# An antibody Fv against a Bacteroidota nucleotidyltransferase domain-containing protein

The binder, an antibody Fv, covers a surface built from strands, helices and the C-terminal tail of a nucleotidyltransferase domain-containing protein from a Bacteroidota bacterium. All structures and binding changes here are computational predictions, not observations.

Target sequence: MISKNQIDRIKQILVKIEKPQMIYLFGSYAYGKPNESSDIDILVINDYNLPRRKRGLQARKELAKLRLPIDIIFYTPDEVNKYNDASLAFITSITQKGRKLYEQPTVE

Starting Fv: VH: EVQLVESGGGLVQPGGSLRLSCAASGFTISKYRMSWVRQAPGKGLEWVSLISKSGYTNYADSVKGRFIISRDNSKNTLYLQMNSLRAEDTAVYYCARTYYNGIMVVWGQGTTVTVSS VL: DIQLTQSPSFLSASVGDRVTITCRASQGINDNLAWYQQKPGKAPKLLIYGASKLRSGVPSRFSGSGSGTEFKLTISSLQPEDFATYYCQQSLITAPWTFGQGTRLEIK

This is the structural model for those sequences.
């Protein structure tokens, strides 16, 4: 089972490297019953200019050092909106029910 | 320093067309998400349309198919083309710089559109 | 779409009073709510974001609370300059961004 402190460390690494607009925790650790084989499901939202495969490479390398089962997705706000319009329940569930690990200050 | 100035409002007949402009100064418009928000006389605020940094556009259901948001990056200007205007489109129209979550801090002072026979 | 309903629609109060305005969302939006103040003939001004985070430069007599579906804006000691209409706005990542119908606050 993954601890609250380990999730907080994942968040701190992502904030430092990606400087994201938002980080969501989703899946079993956010709104389910996690077990020893459960992945830590993370959505990072930022204004990426790169194709999805190329996003967050440095962050993935640093997170790999933790030896944790992290499943991480890097999307733009536009992609989140497009996927929501396409009725992908997965994206809608994350944005409305997911646990915010981080949100960039809106002003200043 | 950061400023938005709307223009192009006026009186128009139902079924007519009008194009609003929003001139930006103190920042580059293409680096931000931009929205139009309207307010009918004595009524509340209604988000109308968005254009994102990449050019993705979205519209409120009430205007979808009739209004077109666009920008001209060389003029640092946002536009709203309004077609098939109806009386219920009568409002003050604001442009606003929009955060990824729809929050708006930088607003213009608005331009008034009146749709009346 | 997320519908927001404010109550009351109209409020009359005296200088020094404590006032509370309520915003209810048609479905859960976590803490994704902003509050705006609008004076006649002016554009709206952001007061609070993330349900409870006070924008820099906004007087400390303003505070926000709530999560899920019910949110409150409180003015702890009403001042003459607080005469205005107040709007809540849902601030999910996905459009459309809806506003409450407004609460007009008048000073007795």
């Amino acid at each position: 089972m993954i601890s609250k402190n380990q999730i907080d460390r994942i968040k701190q690494i992502l904030v430092k490297i990606e400087k994201p607009q938002m980080i969501y925790l989703f899946g079993s650790y956010a709104y389910g019953k996690p077990n020893e084989s459960s992945d830590i499901d993370i959505l990072v939202i930022n204004d990426y200019n790169l194709p999805r495969r190329k996003r967050g490479l440095q962050a993935r390398k640093e997170l790999a050092k933790l030896r944790l089962p992290i499943d991480i997705i890097f999307y733009t706000p536009d992609e989140v909106n497009k996927y929501n319009d396409a009725s992908l329940a997965f994206i809608t569930s994350i944005t409305q029910k997911g646990r915010k690990l981080y949100e960039q200050p809106t002003v200043e | 320093e950061v400023q938005l100035v709307e223009s192009g409002g006026g009186l128009v007949q139902p079924g007519g067309s009008l194009r609003l402009s929003c001139a930006a100064s103190g920042f580059t418009i293409s680096k931000y998400r931009m929205s139009w928000v309207r307010q009918a006389p004595g009524k509340g605020l209604e988000w109308v349309s968005l254009i994102s940094k990449s050019g993705y556009t979205n519209y409120a259901d009430s205007v979808k198919g009739r209004f077109i948001i666009s920008r001209d990056n060389s003029k640092n200007t946002l536009y709203l083309q309004m077609n098939s205007l109806r009386a219920e489109d009568t409002a003050v129209y604001y442009c606003a710089r929009t955060y990824y979550n729809g929050i708006m801090v930088v607003w213009g002072q608005g331009t008034t559109v009146t749709v009346s026979s | 779409d997320i519908q927001l309903t404010q109550s009351p629609s109209f409020l009359s109060a005296s200088v020094g009073d404590r006032v509370t305005i309520t915003c209810r969302a048609s479905q859960g939006i976590n803490d994704n709510l902003a509050w705006y103040q609008q004076k006649p003939g002016k554009a709206p001004k952001l007061l609070i974001y993330g349900a409870s985070k006070l924008r820099s430069g906004v007087p400390s007599r303003f505070s926000g609370s709530g999560s899920g579906t019910e949110f409150k804006l409180t003015i702890s000691s009403l001042q003459p300059e607080d005469f205005a209409t107040y709007y809540c706005q849902q601030s999910l990542i996905t459009a459309p961004w809806t506003f409450g119908q407004g609460t007009r606050l008048e000073i007795k």

Binder residues are marked HC (heavy chain) or LC (light chain) and numbered sequentially along each chain; unmarked residues belong to the target. At the start, CDR-H1 and CDR-H2 face the acidic Asp47 and Asp78. CDR-H3 lies against Gln21, Met22, Pro77, Glu103 and the tail residue Thr106. CDR-L1 meets Gly98 and Lys100, while CDR-L3 rests on a largely nonpolar patch around Ile45 and Val80. Each mutant is compared with the parent, the best design up to that point.

## 1. HC Y99N

Predicted affinity following HC Y99N is lower, so the parent stays. HC Tyr99, in CDR-H3, rests against Thr106. The small, polar asparagine may cover the tail poorly, but this mutant cannot be placed with confidence, so the cause is uncertain.

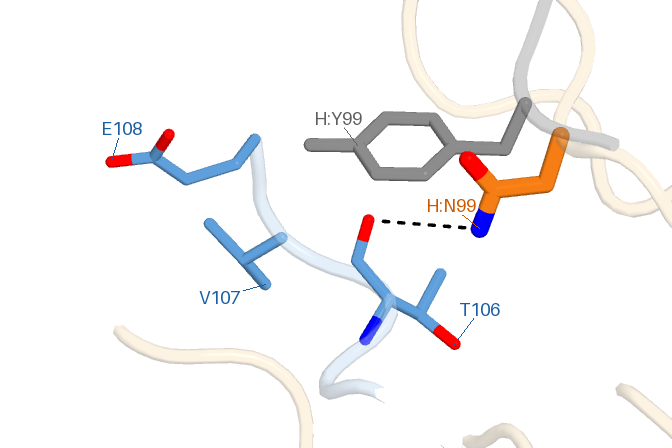
HC Y99N near Thr106, Val107 and Glu108, with the old side chain gray, the new one orange and target residues blue. The close-ups each come from a single predicted structure, whose polar contacts are dashed; the description keeps to bonds found in a majority of the models.

## 2. HC N101S

HC N101S makes little difference to predicted binding and is not kept. HC Asn101 in CDR-H3 hydrogen-bonds to Glu103, which the shorter serine only grazes. The bond appears dispensable here, though a new contact between LC Leu92 and Gln96 may compensate.

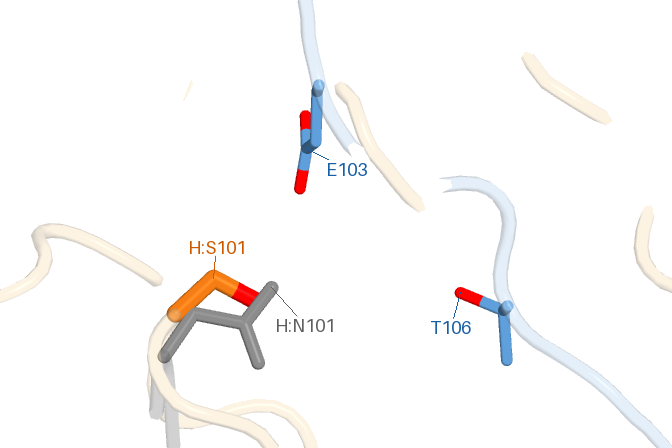
HC N101S beside Glu103 and Thr106.

## 3. HC K53R

The HC K53R complex is modelled as about as tight as the parent's, and lysine stays. Both side chains lie against Asp47 from CDR-H2 and form a salt bridge with it. Either long, positive residue seems to suit this carboxylate.

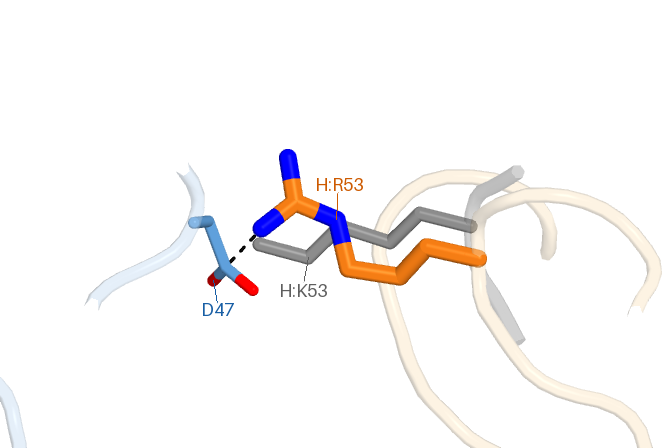
HC K53R beside Asp47.

## 4. HC Y99V

Following HC Y99V, the binder is expected to hold the target about as tightly as the parent, which is retained. Valine still contacts Thr106, although HC Ile103 and LC Tyr49 no longer do. An aromatic ring is apparently unnecessary at this position.

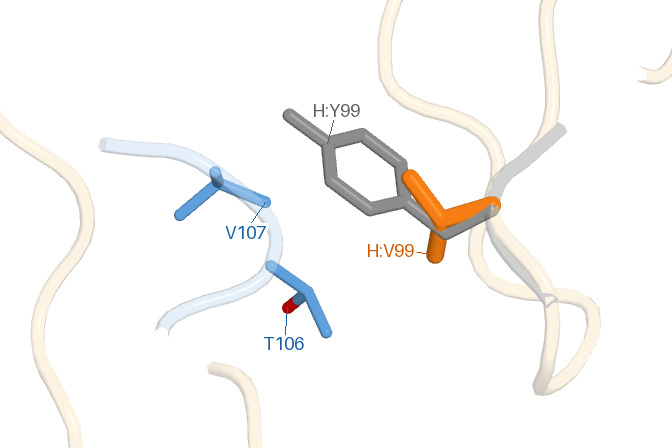
HC Y99V near Thr106 and Val107.

## 5. LC N30V

LC N30V is expected to leave affinity roughly intact and is not carried forward. LC Asn30 in CDR-L1 hydrogen-bonds to the Gly98 backbone. Valine has no polar group and only brushes Gln96 and Gly98, which suggests the bond contributes little.

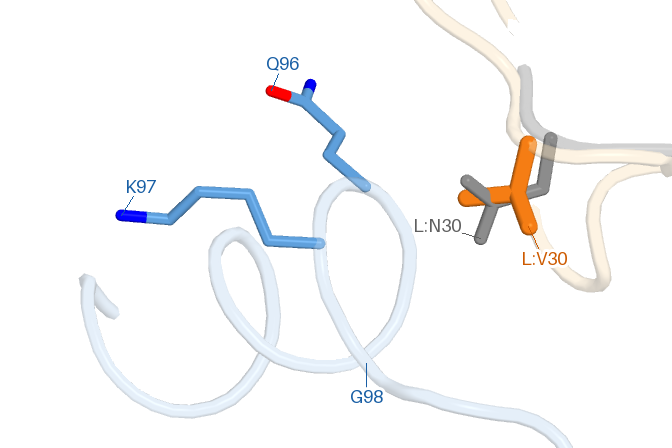
LC N30V near Gln96, Lys97 and Gly98.

## 6. HC Y99W

Predicted affinity following HC Y99W is essentially unchanged, and the parent stands. Tryptophan leans on Thr106 as tyrosine does, but its larger ring finds no additional partner. Bulk alone seems to gain nothing against the tail.

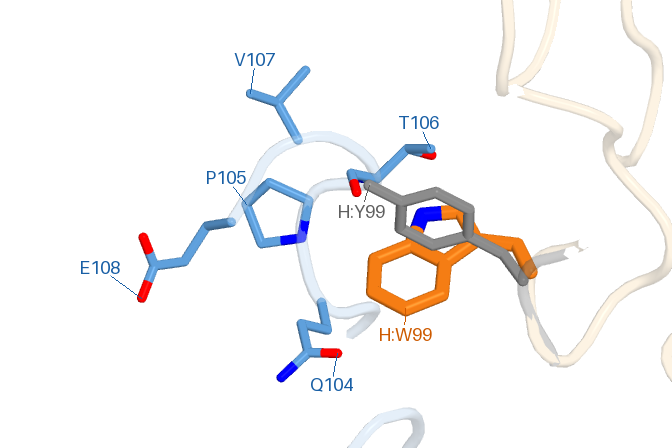
HC Y99W along the tail from Gln104 to Glu108.

## 7. HC Y99R

HC Y99R improves predicted binding, and this mutant becomes the parent. Arginine preserves tyrosine's packing against Thr106 and adds hydrogen bonds to that residue and to the backbone of Gln104 and Pro105. A loop offers free backbone carbonyls, and a long side chain tipped with several hydrogen-bond donors suits them, which probably explains the gain. Elsewhere, LC Leu46, LC Leu92 and LC Ile93 pick up contacts, while HC Tyr100 loses its bond to Glu103.

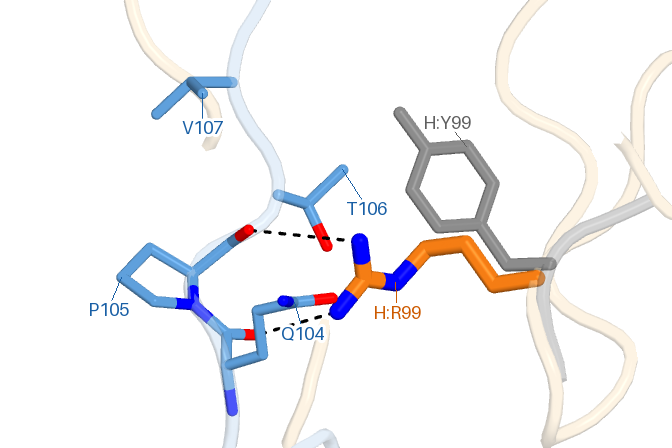
HC Y99R beside Gln104, Pro105, Thr106 and Val107.

## 8. HC R99L

The HC R99L complex is predicted to be weaker than the parent's, so arginine stays. Leucine keeps the packing against Thr106 but makes none of the hydrogen bonds to the tail. This supports the idea that arginine's advantage lies in its polar tip.

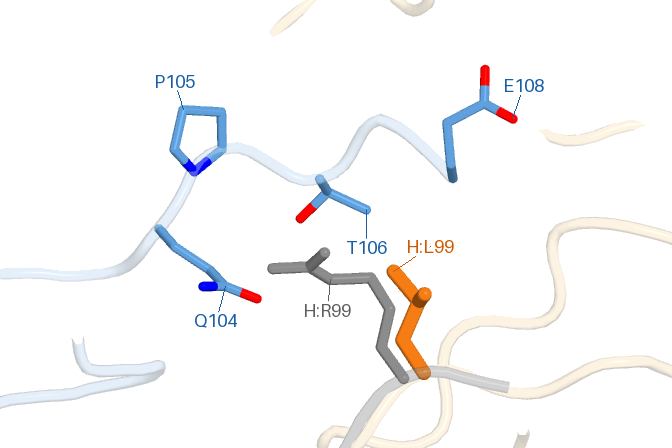
HC R99L near Gln104, Pro105, Thr106 and Glu108.

## 9. HC S54A

Following HC S54A, the binder is expected to bind much as the parent does, and serine remains. Alanine lacks the hydroxyl that links this CDR-H2 position to Asp78 and makes only marginal contact. Asp78 has other partners, including HC Ser52, which may cushion the loss.

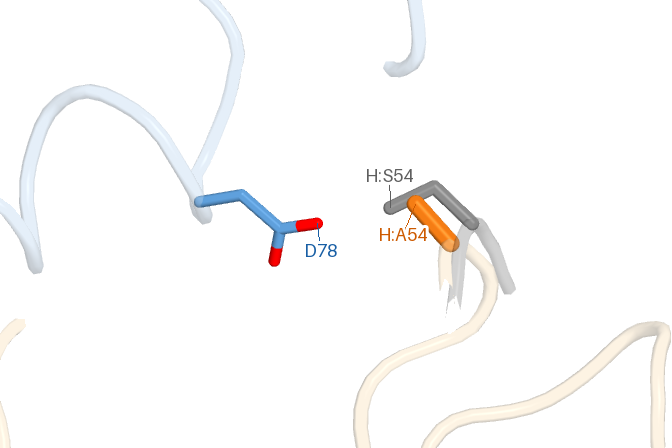
HC S54A beside Asp78.

## 10. HC Y100F

HC Y100F is expected to raise affinity and joins HC Y99R in the parent. Phenylalanine keeps this CDR-H3 ring against Gln21, Met22 and Pro77, but gives up tyrosine's hydrogen bond to the Gln21 backbone. Meanwhile, HC Arg99 gains a salt bridge with Glu103. The site may prefer a nonpolar ring, or removing the hydroxyl may help arginine reach the glutamate.

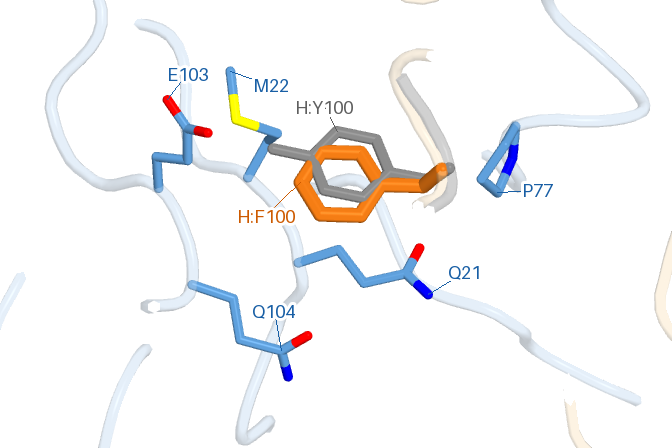
HC Y100F among Gln21, Met22, Pro77 and Glu103.

## 11. HC R33S

Predicted affinity following HC R33S is about the same, and the replacement is not adopted. In the parent, HC Arg33 of CDR-H1 forms salt bridges with Asp47 and Asp78 and lies against Pro77. Serine makes no lasting contact. These charge pairs may add little overall, since forming them means stripping water from charged groups.

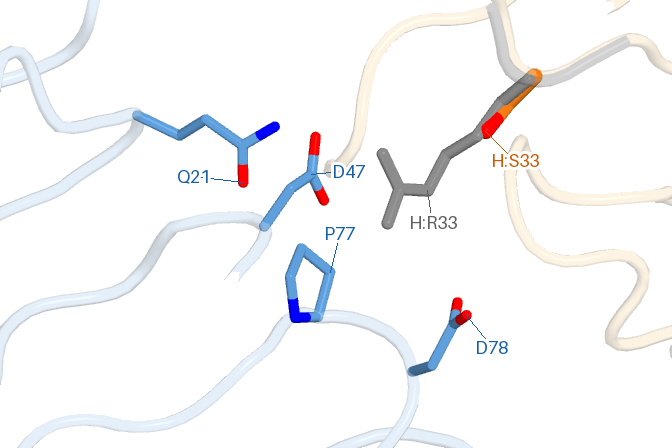
HC R33S near Asp47, Pro77 and Asp78.

## 12. HC F100T

HC F100T sharply weakens predicted binding and is dropped. Threonine hydrogen-bonds to Gln21 and still reaches Pro77, but loses the ring's packing against Gln21 and Met22. A small polar side chain probably leaves too much of this patch uncovered for one bond to compensate.

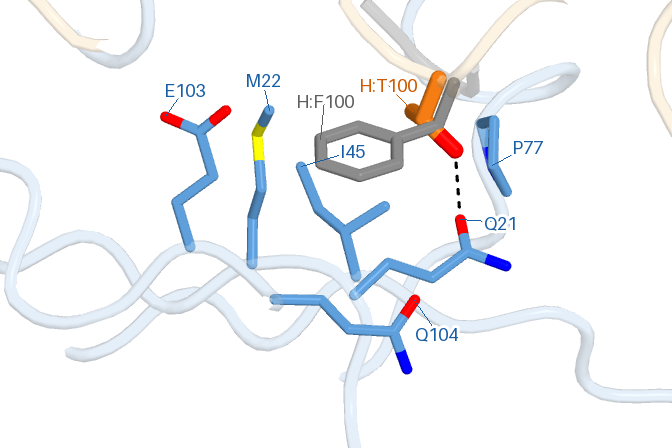
HC F100T among Gln21, Met22, Ile45 and Pro77.

## 13. HC F100M

The HC F100M complex is modelled as far weaker than the parent's, so phenylalanine stays. Methionine reaches all three of the ring's partners and Ile45 as well, while LC Ile93 loses contact with Ile45 and Pro77. Being hydrophobic is apparently not enough. A flat, rigid ring may fit better than a flexible chain that encroaches on its neighbour.

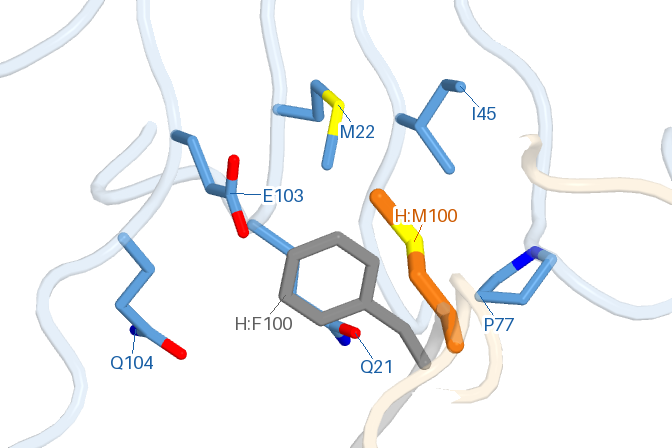
HC F100M among Gln21, Met22, Ile45 and Pro77.

## 14. LC R55N

Following LC R55N, the binder is predicted to bind more tightly, and the replacement joins HC Y99R + HC Y100F in the parent. LC Arg55 in CDR-L2 hardly reaches Thr106, whereas asparagine hydrogen-bonds to it. With no other contacts changing, the compact, neutral amide is probably just a better match for this small polar residue.

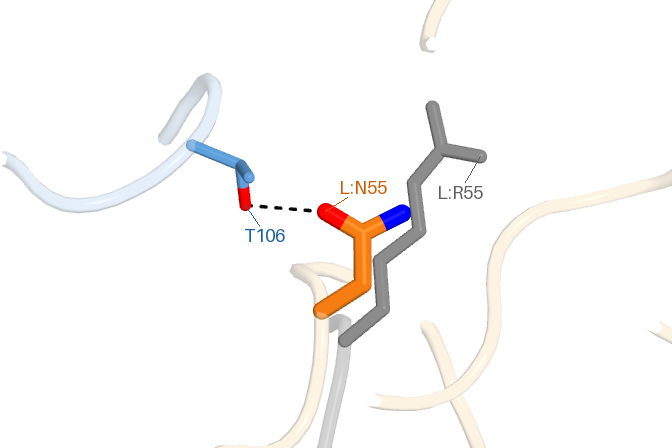
LC R55N beside Thr106.

## 15. HC I103W

HC I103W is expected to lower affinity greatly and is discarded. HC Ile103 in CDR-H3 only skims the target's Glu103, while tryptophan hydrogen-bonds to it. However, HC Arg99 loses its bond to the Pro105 backbone, and other contacts shift on both chains. The bulky ring may disturb how the loop sits.

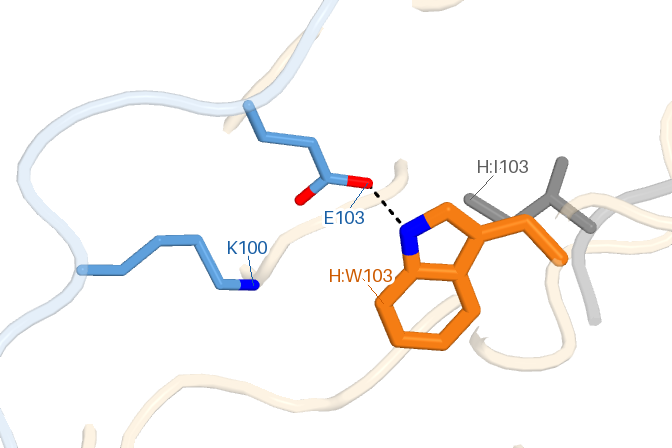
HC I103W near the target's Lys100 and Glu103.

## 16. HC N101T

Predicted affinity following HC N101T is much lower, so asparagine stays. Threonine loses the hydrogen bond to Glu103 and makes only faint contact with it and Met22. Serine loses that bond without penalty in an earlier parent, so the bond alone is not a sufficient explanation. Threonine's branched shape may strain CDR-H3, or the newer parent may be less tolerant here.

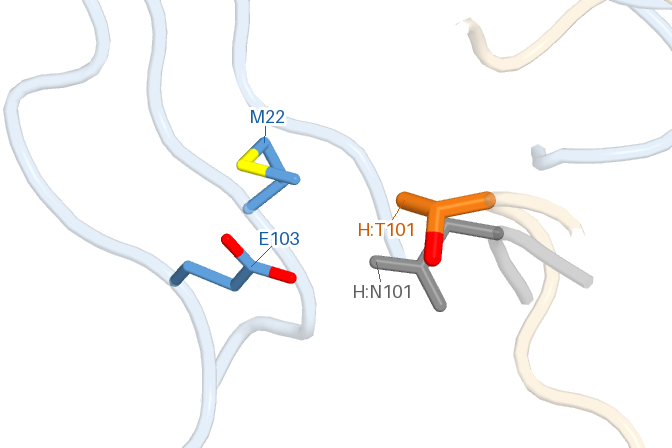
HC N101T near Met22 and Glu103.

## 17. HC K31S

HC K31S leaves predicted binding about where it is, and the parent is retained. Neither lysine nor serine at this CDR-H1 position has a consistent partner on the target, which fits the lack of effect.

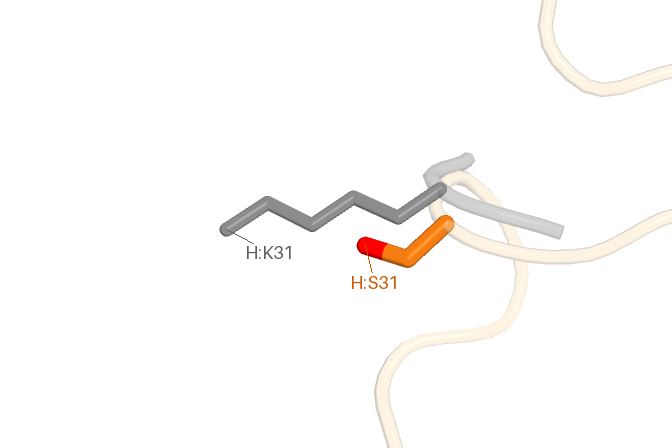
HC K31S, with no target residue close enough to show.

## 18. LC N32R

The LC N32R complex is predicted to be much weaker than the parent's, and the replacement is dropped. LC Asn32 in CDR-L1 hydrogen-bonds to Lys100. Arginine instead puts a positive charge beside that lysine and forms a salt bridge with Glu103, while HC Arg99 loses its own. Repulsion and competition for the glutamate probably both contribute.

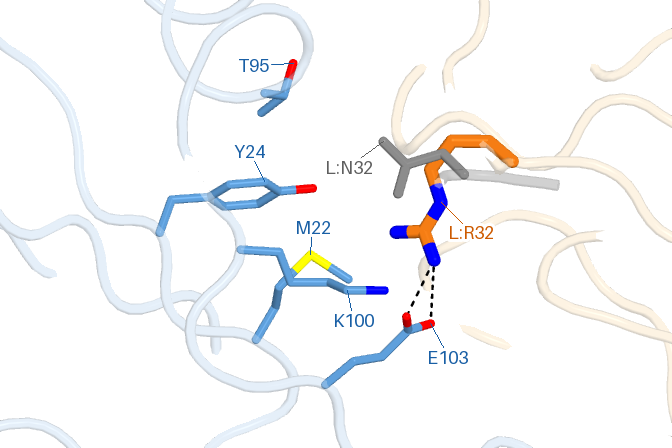
LC N32R among Met22, Tyr24, Thr95, Lys100 and Glu103.

## The final design

The best design carries HC Y99R + HC Y100F + LC R55N. It is predicted to bind far better than the starting Fv, and its interface is modelled with confidence.

Final Fv: VH: EVQLVESGGGLVQPGGSLRLSCAASGFTISKYRMSWVRQAPGKGLEWVSLISKSGYTNYADSVKGRFIISRDNSKNTLYLQMNSLRAEDTAVYYCARTRFNGIMVVWGQGTTVTVSS VL: DIQLTQSPSFLSASVGDRVTITCRASQGINDNLAWYQQKPGKAPKLLIYGASKLNSGVPSRFSGSGSGTEFKLTISSLQPEDFATYYCQQSLITAPWTFGQGTRLEIK

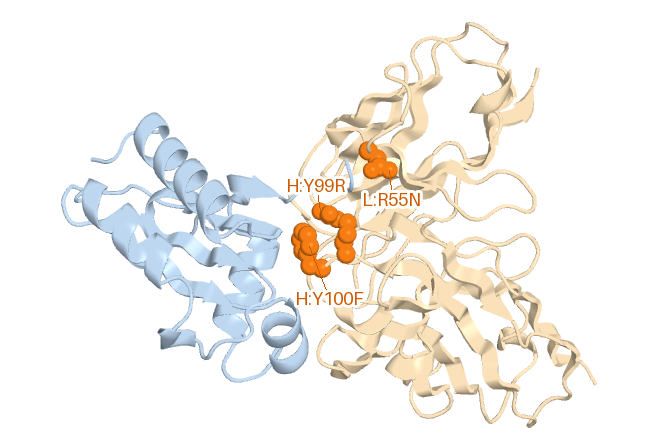
The final complex, with the target pale blue, the binder pale orange and the replaced side chains as orange spheres.

## What this target wants from a binder

The predictions favor polar partners for the stretch from Glu103 to Thr106. Arginine at HC 99 pairs with the glutamate, bonds to the tail backbone and packs against the threonine. Asparagine at LC 55 adds a hydrogen bond to Thr106.

Over Gln21, Met22 and Pro77, they favor an aromatic ring at HC 100, with phenylalanine ahead of tyrosine and far ahead of methionine or threonine. Next to it, LC Ile93 covers the nonpolar patch around Ile45 and Val80, though its importance is untested.

Near Lys100 and Glu103, the predictions favor keeping asparagine at LC 32 and HC 101 and isoleucine at HC 103. The things to avoid are a positive charge beside Lys100, threonine at HC 101 and a bulky ring at HC 103. HC 31, HC 33, HC 53, HC 54 and LC 30 each tolerate the one replacement tried. A new hydrogen bond or salt bridge seems worthwhile only when it leaves the fit of CDR-H3 undisturbed.